# Nanobody mutations against a TnsA endonuclease N-terminal domain-containing protein

Target, from Eubacteriales: MEKANLKAREYRFFSQKNQKMICLHSEQALAYARYLEDRLWVAAYEACVPLELTDQIDPWGIRPLYFKTAWVSDFHLVYTDGKQAVRELVRLEDLKKQAIIERLELSRRYWMGVAFSHPVEWKVEVVDYKKSL

Starting nanobody: QVQLQESGGGLVQAGGSLRLSCAASGSTSSIFMMGWYRQAPGKQRELVAVIRAGGTNYADSVKGRFTISRDNAKNTVYLQMDSLRPEDTAVYYCNAYSRGGLLKSYWGQGTQVTVSS

Predicted structure:
């Protein structure tokens, strides 16, 4: 989960499942997109999914600045059985950081609110890639 | 860019049948999957059935009782619901996924299905 418009290295990749070029902003995201392309149970996906109306989320235990920040979730998936999922990528070394824990909790609260009328499973994917070149 | 219109809901006694229809209009050429969800009062919306070129999938609770089908000429999907039970009572929503630009999920307005005992 990242700030919207955060500047990072850009990776361009043609997605067979989505039939278009997609832009990714980390080596972890690129690797995960390649993983999704090979999964038979994944029908389609999006990367860098904007979170909207985050000021309506319960703010308990999350720093106030985060509700004034534009965020994107890493991936939104549609499975071949019609179920939807959100995946937030995190490096193992970052799991200890309070700032990262609060971002992940903001994402979880957002998507659990969405899940009431747009069923979606939310999970964190721990990815352990060396920092990109 | 995609509009979905459900029809065929209503009141039926337990053991009865209903057939739901969902007509898609607008920018329908990029739709790759359509399906049915349902939502009972105070509960989360849940998947019932989906259809795509690769086949169909059903929730375990409706397997053997419900059948999803598609008429490609009309961009219409159907849900045949047989052996209805009171726990099938819900608002039924049609859903479509499109590949156009961004991955998008479209929903209809819903049709009420009420199964009396």
């Amino acid at each position: 989960m990242e700030k919207a418009n955060l500047k990072a290295r850009e990776y361009r990749f043609f997605s067979q499942k989505n039939q278009k070029m997609i832009c990714l902003h980390s080596e972890q995201a690129l690797a995960y997109a390649r993983y999704l392309e090979d999964r038979l149970w994944v029908a389609a996906y999006e990367a860098c999914v904007p979170l909207e109306l985050t000021d309506q989320i319960d703010p308990w235990g999350i720093r106030p600045l985060y509700f004034k920040t534009a965020w994107v979730s890493d991936f939104h998936l549609v499975y071949t059985d019609g179920k939807q999922a959100v995946r937030e990528l995190v490096r193992l070394e970052d799991l200890k950081k309070q700032a990262i824990i609060e971002r992940l909790e903001l994402s979880r609260r957002y998507w659990m609110g969405v899940a009431f009328s747009h069923p979606v499973e939310w999970k964190v994917e721990v990815v352990d890639y060396k920092k990109s070149l | 860019q995609v509009q979905l219109q459900e029809s065929g809901g209503g009141l039926v006694q337990a053991g009865g049948s209903l057939r739901l229809s969902c007509a898609a209009s607008g920018s329908t050429s990029s739709i790759f999957m359509m399906g049915w969800y349902r939502q009972a009062p105070g509960k989360q919306r849940e998947l019932v059935a989906v259809i795509r070129a690769g086949g169909t999938n059903y929730a375990d609770s409706v397997k053997g009782r419900f059948t999803i089908s598609r008429d490609n000429a009309k961009n219409t999907v159907y849900l045949q619901m047989d052996s209805l039970r009171p726990e099938d009572t819900a608002v039924y929503y049609c859903n479509a996924y499109s590949r156009g630009g961004l991955l998008k999920s479209y929903w209809g307005q819903g049709t009420q299905v009420t199964v009396s005992s």

The site includes target strand residues Ala44, Glu46, Val78 and Gln84, the Thr80–Gly82 turn, and Phe116–Pro119. The nanobody approaches it with all three complementarity-determining regions (CDRs) and its framework. Numbering is sequential along each chain, without an antibody scheme.

All structures and effects here come from computation, with no experimental measurement. Each candidate adds nanobody mutations to the baseline, the best design so far, and replaces it only if predicted to be better.

## p.Arg52Lys/p.Leu103Ile

Problem: How does p.Arg52Lys/p.Leu103Ile affect predicted binding strength?

Solution: It decreases. In the baseline, CDR2 Arg52 packs against target Thr80 and hydrogen-bonds to its backbone, while CDR3 Leu103 grazes target Glu46 and His76. Both swaps are conservative, yet the candidate has no reliable pose, leaving the cause unclear.

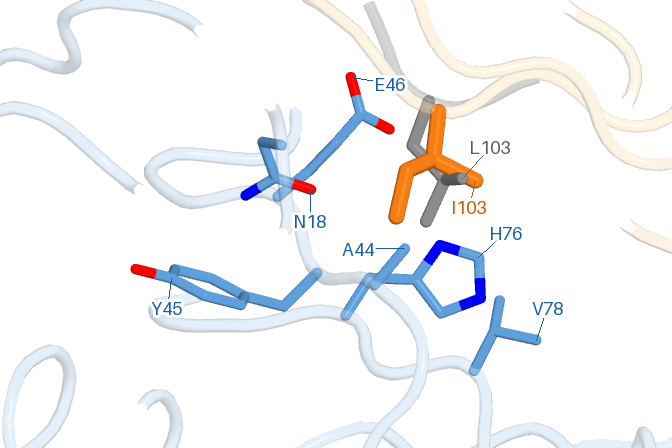
Position 103, p.Leu103Ile, is overlaid on the baseline pose near target Glu46 and His76, with the old side chain gray, the new orange and target residues blue. The close-ups each come from a single predicted structure, whose polar contacts are dashed; some don't hold up in repeat predictions, and the text doesn't count them.

## p.Phe32Met/p.Leu102Ile

Problem: Is p.Phe32Met/p.Leu102Ile a predicted gain, loss or wash?

Solution: A large loss. Baseline Phe32, in CDR1, rests on target Ala44, and CDR3 Leu102 on target Glu46. The candidate cannot be placed confidently. Both replacements remain hydrophobic, so shape may matter at one position or both.

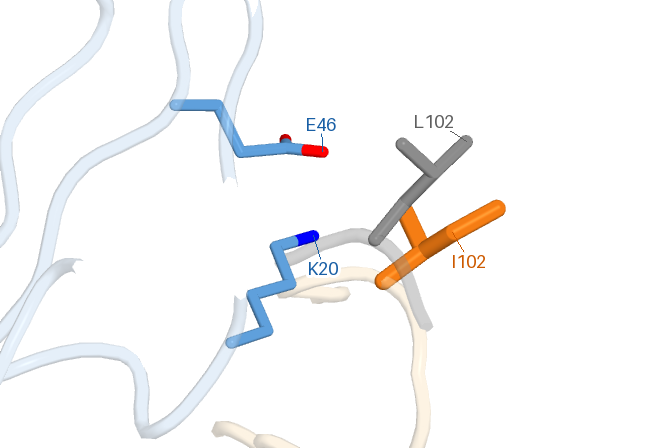
Here p.Leu102Ile is overlaid on the baseline pose beside target Lys20 and Glu46.

## p.Leu102Arg/p.Ser105Asn

Problem: Does p.Leu102Arg/p.Ser105Asn improve predicted recognition of the target?

Solution: Yes, and this becomes the baseline. Arg102 keeps leucine's packing on target Glu46, adds a salt bridge to it and reaches target Pro50. In CDR3, Asn105 hydrogen-bonds to target Gln84, which serine only brushed. Together these additions apparently outweigh the loss of Arg52's hydrogen bond.

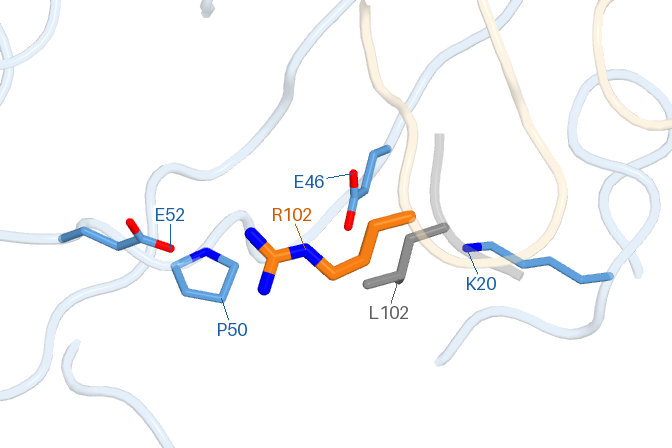
The mutation p.Leu102Arg appears with target Lys20, Glu46, Pro50 and Glu52.

## p.Arg52Ile/p.Leu103Phe

Problem: Identify the impact of p.Arg52Ile/p.Leu103Phe on modelled binding strength.

Solution: It falls sharply, and no dependable pose emerges. Baseline Arg52 packs on target Thr80. Leu103 now nestles among target Ala44, Tyr45, Glu46, His76 and Val78, and its backbone hydrogen-bonds to Glu46. That niche may be particular about shape, although position 52 could also be responsible.

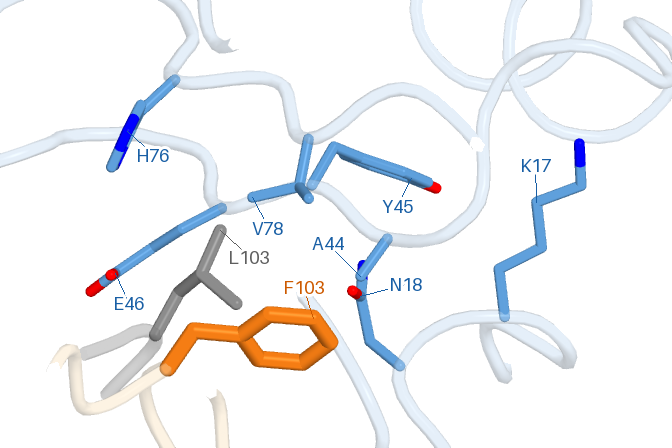
Here p.Leu103Phe is overlaid on the baseline pose among target Ala44, Tyr45, Glu46, His76 and Val78.

## p.Gly54Asp/p.Tyr97Ile/p.Lys104Arg

Problem: Quick check on p.Gly54Asp/p.Tyr97Ile/p.Lys104Arg: predicted gain, loss or wash?

Solution: A large gain, and all three carry forward. CDR3 Ile97 keeps tyrosine's packing on target Val78 but gives up its contacts with Gly82 and Gln84. Nanobody Met33 gains packing on target Val78 and Thr80, and Gln39 bonds to the target's Phe116 backbone. The smaller side chain may let the surfaces settle together. Positions 54 (CDR2) and 104 (CDR3) make no steady contact before or after, but indirect contributions remain possible.

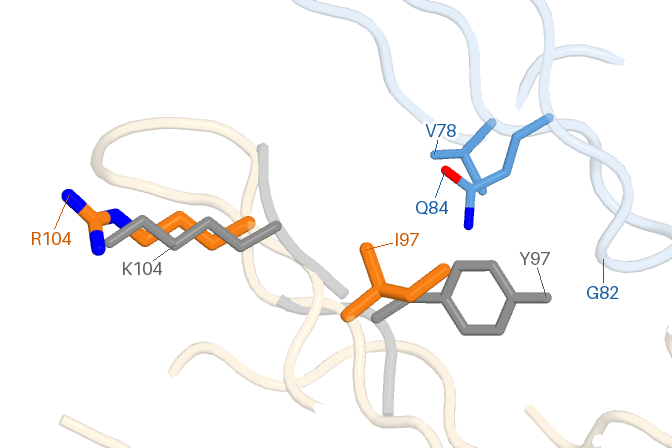
The mutations p.Tyr97Ile/p.Lys104Arg appear with target Val78, Gly82 and Gln84.

## p.Met33Leu/p.Arg99Leu

Problem: Is p.Met33Leu/p.Arg99Leu expected to improve recognition?

Solution: No, predicted recognition worsens. CDR1 Met33 lies across target Val78, Thr80 and Gly82, whereas the shorter, branched leucine only skims Val78 and Gly82. In CDR3, Leu99 packs on target Ala44 but cannot replace arginine's hydrogen bonds to the Lys17 and Ala43 backbones.

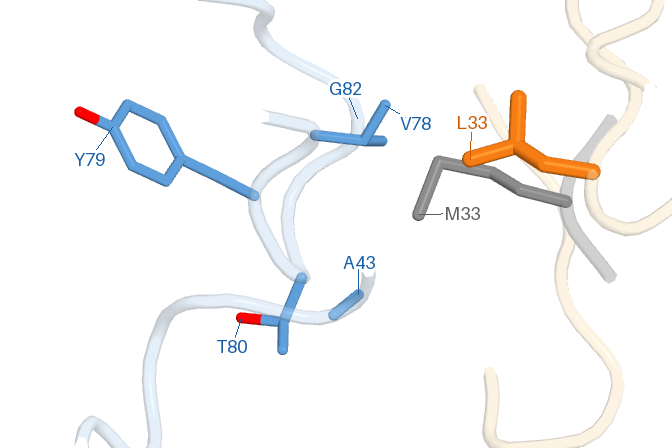
The mutation p.Met33Leu appears with target Val78, Thr80 and Gly82.

## p.Arg99Asn/p.Gly101Asn

Problem: What does p.Arg99Asn/p.Gly101Asn do to computed binding strength?

Solution: It increases, giving a new baseline. Asn99 trades arginine's backbone partners for hydrogen bonds to target Asn18 and Lys20. CDR3 position 101 keeps its backbone bond to Lys20, and neighboring Gly100 gains one. This network plausibly anchors the loop, although Met33 loses contact with target Thr80.

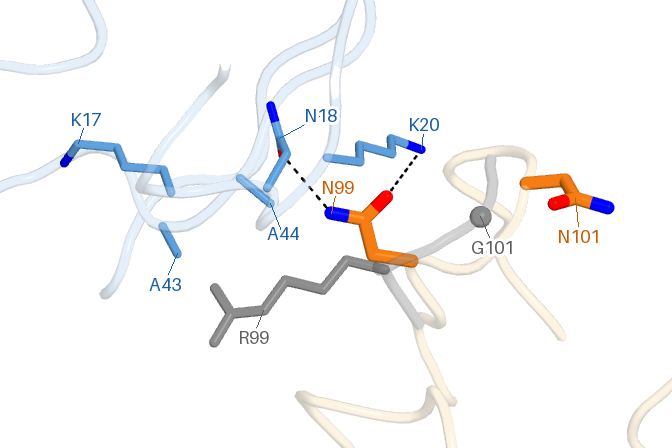
The mutations p.Arg99Asn/p.Gly101Asn appear with target Lys17, Asn18, Lys20 and Ala43.

## p.Val50Phe/p.Gly100Arg

Problem: Gain, loss or wash: what is predicted for p.Val50Phe/p.Gly100Arg?

Solution: A large loss, with no trustworthy pose. Baseline Val50, in CDR2, sits against target Gly82, and Gly100 bonds to target Lys20 through its backbone. Phenylalanine might crowd the turn, while arginine might stiffen CDR3 or repel the lysine.

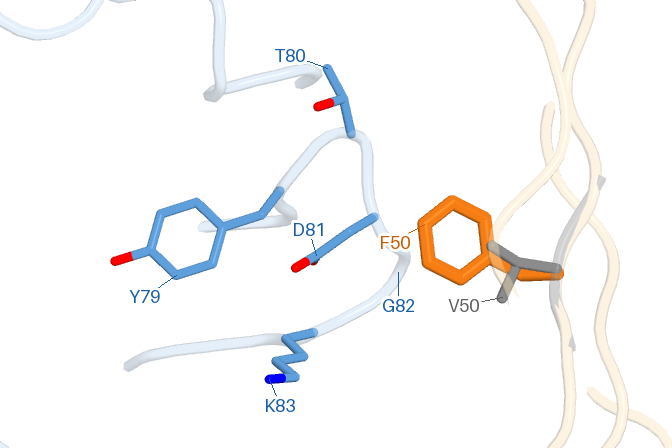
Here p.Val50Phe is overlaid on the baseline pose beside target Thr80, Asp81 and Gly82.

## p.Phe32Leu/p.Asn105Gly

Problem: Does p.Phe32Leu/p.Asn105Gly confer better predicted recognition?

Solution: No, it worsens. Phe32 covers target Ala44 and Val78, but leucine merely grazes Ala44. Glycine, lacking a side chain, forfeits Asn105's hydrogen bonds to target Gln84 and His118. New contacts elsewhere, including a bond from nanobody Trp107 to His118, apparently fail to compensate.

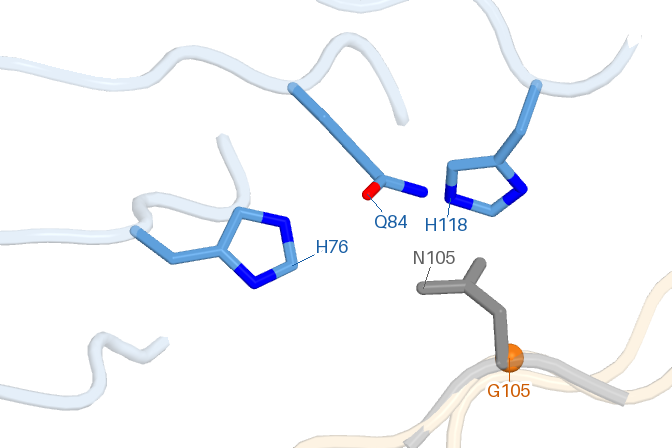
The mutation p.Asn105Gly appears with target His76, Gln84 and His118.

## p.Met33Leu/p.Asn99Phe/p.Asn105Tyr

Problem: Identify the impact of p.Met33Leu/p.Asn99Phe/p.Asn105Tyr on predicted binding strength.

Solution: It drops steeply. Leu33 again makes only glancing contact, and Phe99 packs on target Asn18 without asparagine's hydrogen bonds. Tyr105 bonds to target His76 instead of Gln84 and His118. Its bulk may displace nanobody Leu103, which loses packing on target His76 and Val78.

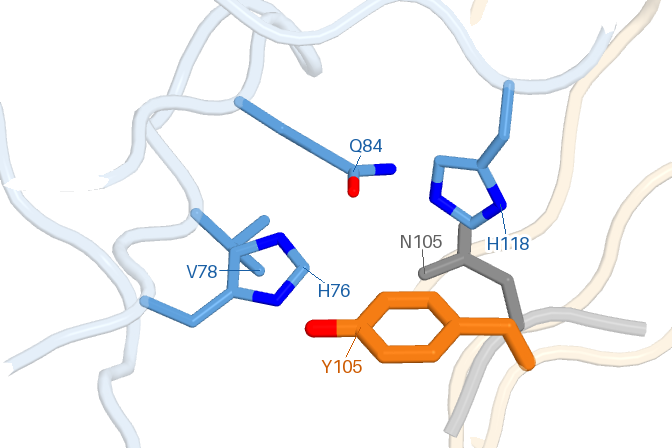
The mutation p.Asn105Tyr appears with target His76, Val78, Gln84 and His118.

## p.Asn99Arg/p.Asn101Gly/p.Asn105Asp

Problem: Is p.Asn99Arg/p.Asn101Gly/p.Asn105Asp a computed gain, loss or wash?

Solution: A loss. Arg99 returns to the target's Lys17 backbone, abandoning Asn18 and Lys20, while Gly101 retains its backbone bond. Asp105 still hydrogen-bonds to target Gln84 and His118 but stops packing on the histidine. Framework Gln39 and Gln44 also lose contact with target Phe116. Undoing the earlier favorable pair probably contributes.

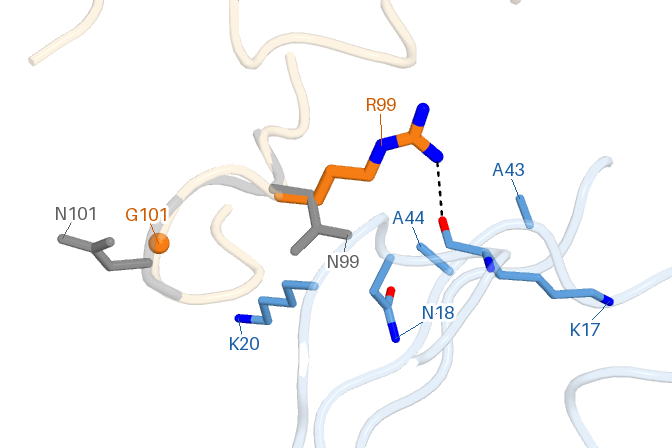
The mutations p.Asn99Arg/p.Asn101Gly appear with target Lys17, Asn18 and Lys20.

## p.Val50Leu/p.Arg52Gly/p.Arg102Ile

Problem: Does modelled recognition improve with p.Val50Leu/p.Arg52Gly/p.Arg102Ile?

Solution: No, it declines. Leu50 preserves packing on target Gly82, but Gly52 loses Thr80. Ile102 still touches target Glu46, without the salt bridge or Pro50 contact. Nanobody Asn99 and Gly100 also release target Lys20, suggesting a loosened CDR3.

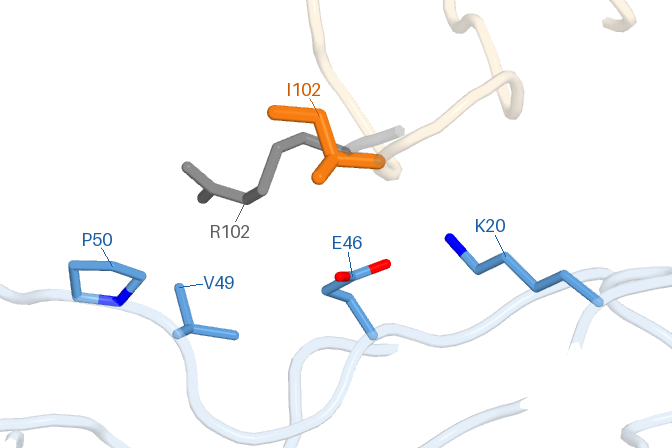
The mutation p.Arg102Ile appears with target Lys20, Glu46, Val49 and Pro50.

## p.Val50Ile/p.Leu103Pro

Problem: How does predicted binding strength respond to p.Val50Ile/p.Leu103Pro?

Solution: It decreases greatly, and the pose is uncertain. Baseline Val50 contacts target Gly82, while Leu103 fills its niche and bonds to target Glu46 through its backbone. Proline lacks an amide hydrogen and restricts backbone shape, so it could disrupt that arrangement. The isoleucine's share is unknown.

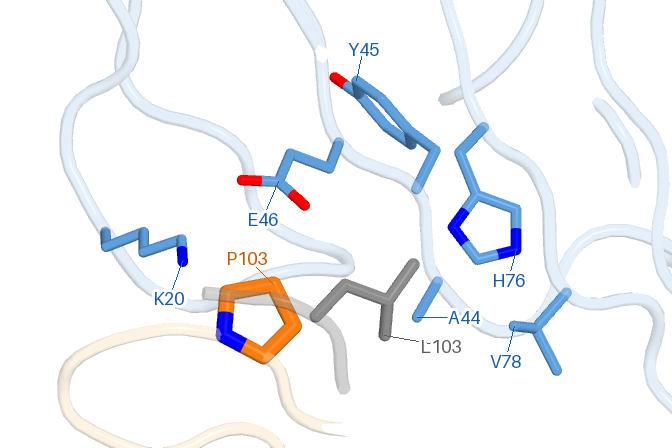
Here p.Leu103Pro is overlaid on the baseline pose near target Tyr45, Glu46, His76 and Val78.

## p.Phe32Lys/p.Asn105Asp

Problem: Quick check on p.Phe32Lys/p.Asn105Asp: expected gain, loss or wash?

Solution: A loss. Lys32 exchanges packing on target Ala44 and Val78 for a hydrogen bond to the Lys17 backbone, probably a poor trade beside a nonpolar patch. Asp105 keeps both hydrogen bonds but packs on target Phe116 instead of His118. Nanobody Gln39 again loses its bond to Phe116.

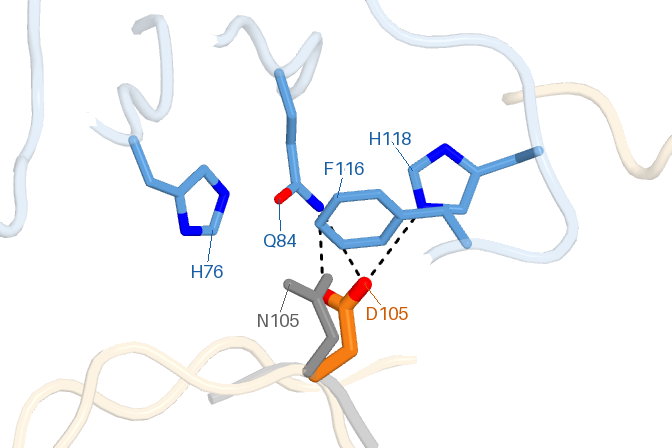
The mutation p.Asn105Asp appears with target Gln84, Phe116 and His118.

## p.Asn99Leu/p.Asn101Glu/p.Arg102Ile

Problem: Is recognition predicted to improve with p.Asn99Leu/p.Asn101Glu/p.Arg102Ile?

Solution: No, it worsens greatly. Leu99 replaces hydrogen bonds to target Asn18 and Lys20 with packing on Ala44, and Ile102 gives up the Glu46 salt bridge. Glu101 keeps the backbone bond to Lys20 without forming a salt bridge. Removing two polar anchors together may explain the severity.

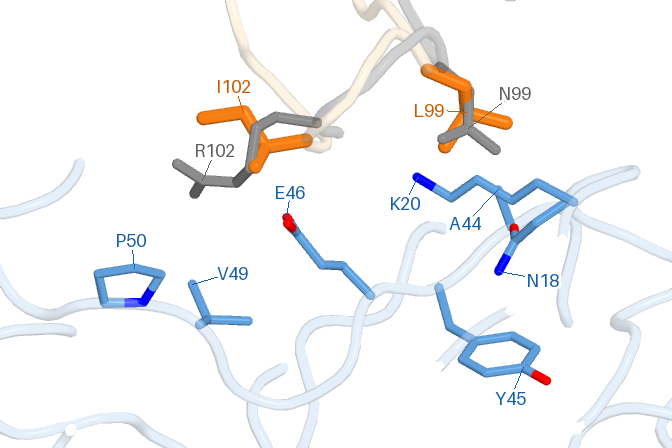
The mutations p.Arg102Ile/p.Asn99Leu appear with target Asn18, Lys20, Ala44, Glu46 and Pro50.

## The resulting design and the target's preferences

The best design carries p.Gly54Asp/p.Tyr97Ile/p.Arg99Asn/p.Gly101Asn/p.Leu102Arg/p.Lys104Arg/p.Ser105Asn. It is predicted to bind far better than the starting nanobody, with a confidently modelled interface.

Final nanobody: QVQLQESGGGLVQAGGSLRLSCAASGSTSSIFMMGWYRQAPGKQRELVAVIRADGTNYADSVKGRFTISRDNAKNTVYLQMDSLRPEDTAVYYCNAISNGNRLRNYWGQGTQVTVSS

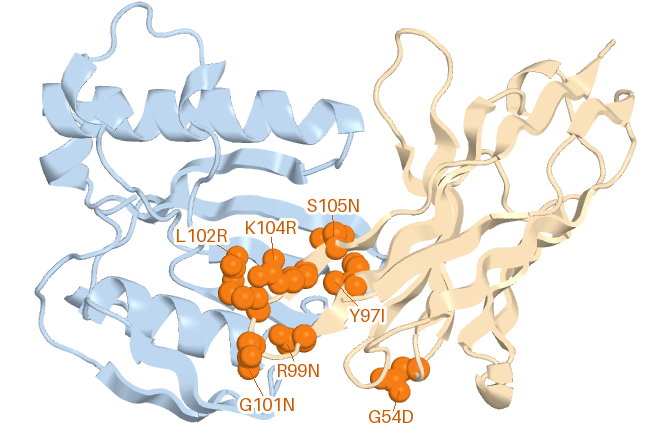
The final complex shows the target in pale blue, the nanobody in pale orange and side chains changed from the start as orange spheres.

Because mutations always come in groups, single-position preferences are inferences. The predictions favor a hydrophobic core of nanobody Phe32, Met33, Ile97 and Leu103 around target Val78. Around it they favor polar anchors: Asn99 and the backbone of residues 100–101 at target Asn18 and Lys20, positive Arg102 at Glu46, and neutral Asn105 at Gln84 and His118.

Compact Val50 and long Arg52 meet the target's Thr80–Gly82 turn. Framework Tyr37, Gln39, Gln44, Arg45 and Trp107 hold target Ala115–Pro119, though none is tested by mutation.

The predictions disfavor candidates that put hydrophobic residues at 99, swap Arg102 for isoleucine, replace Phe32, Met33, Leu103 or Asn105, or add bulk at 50 and 100.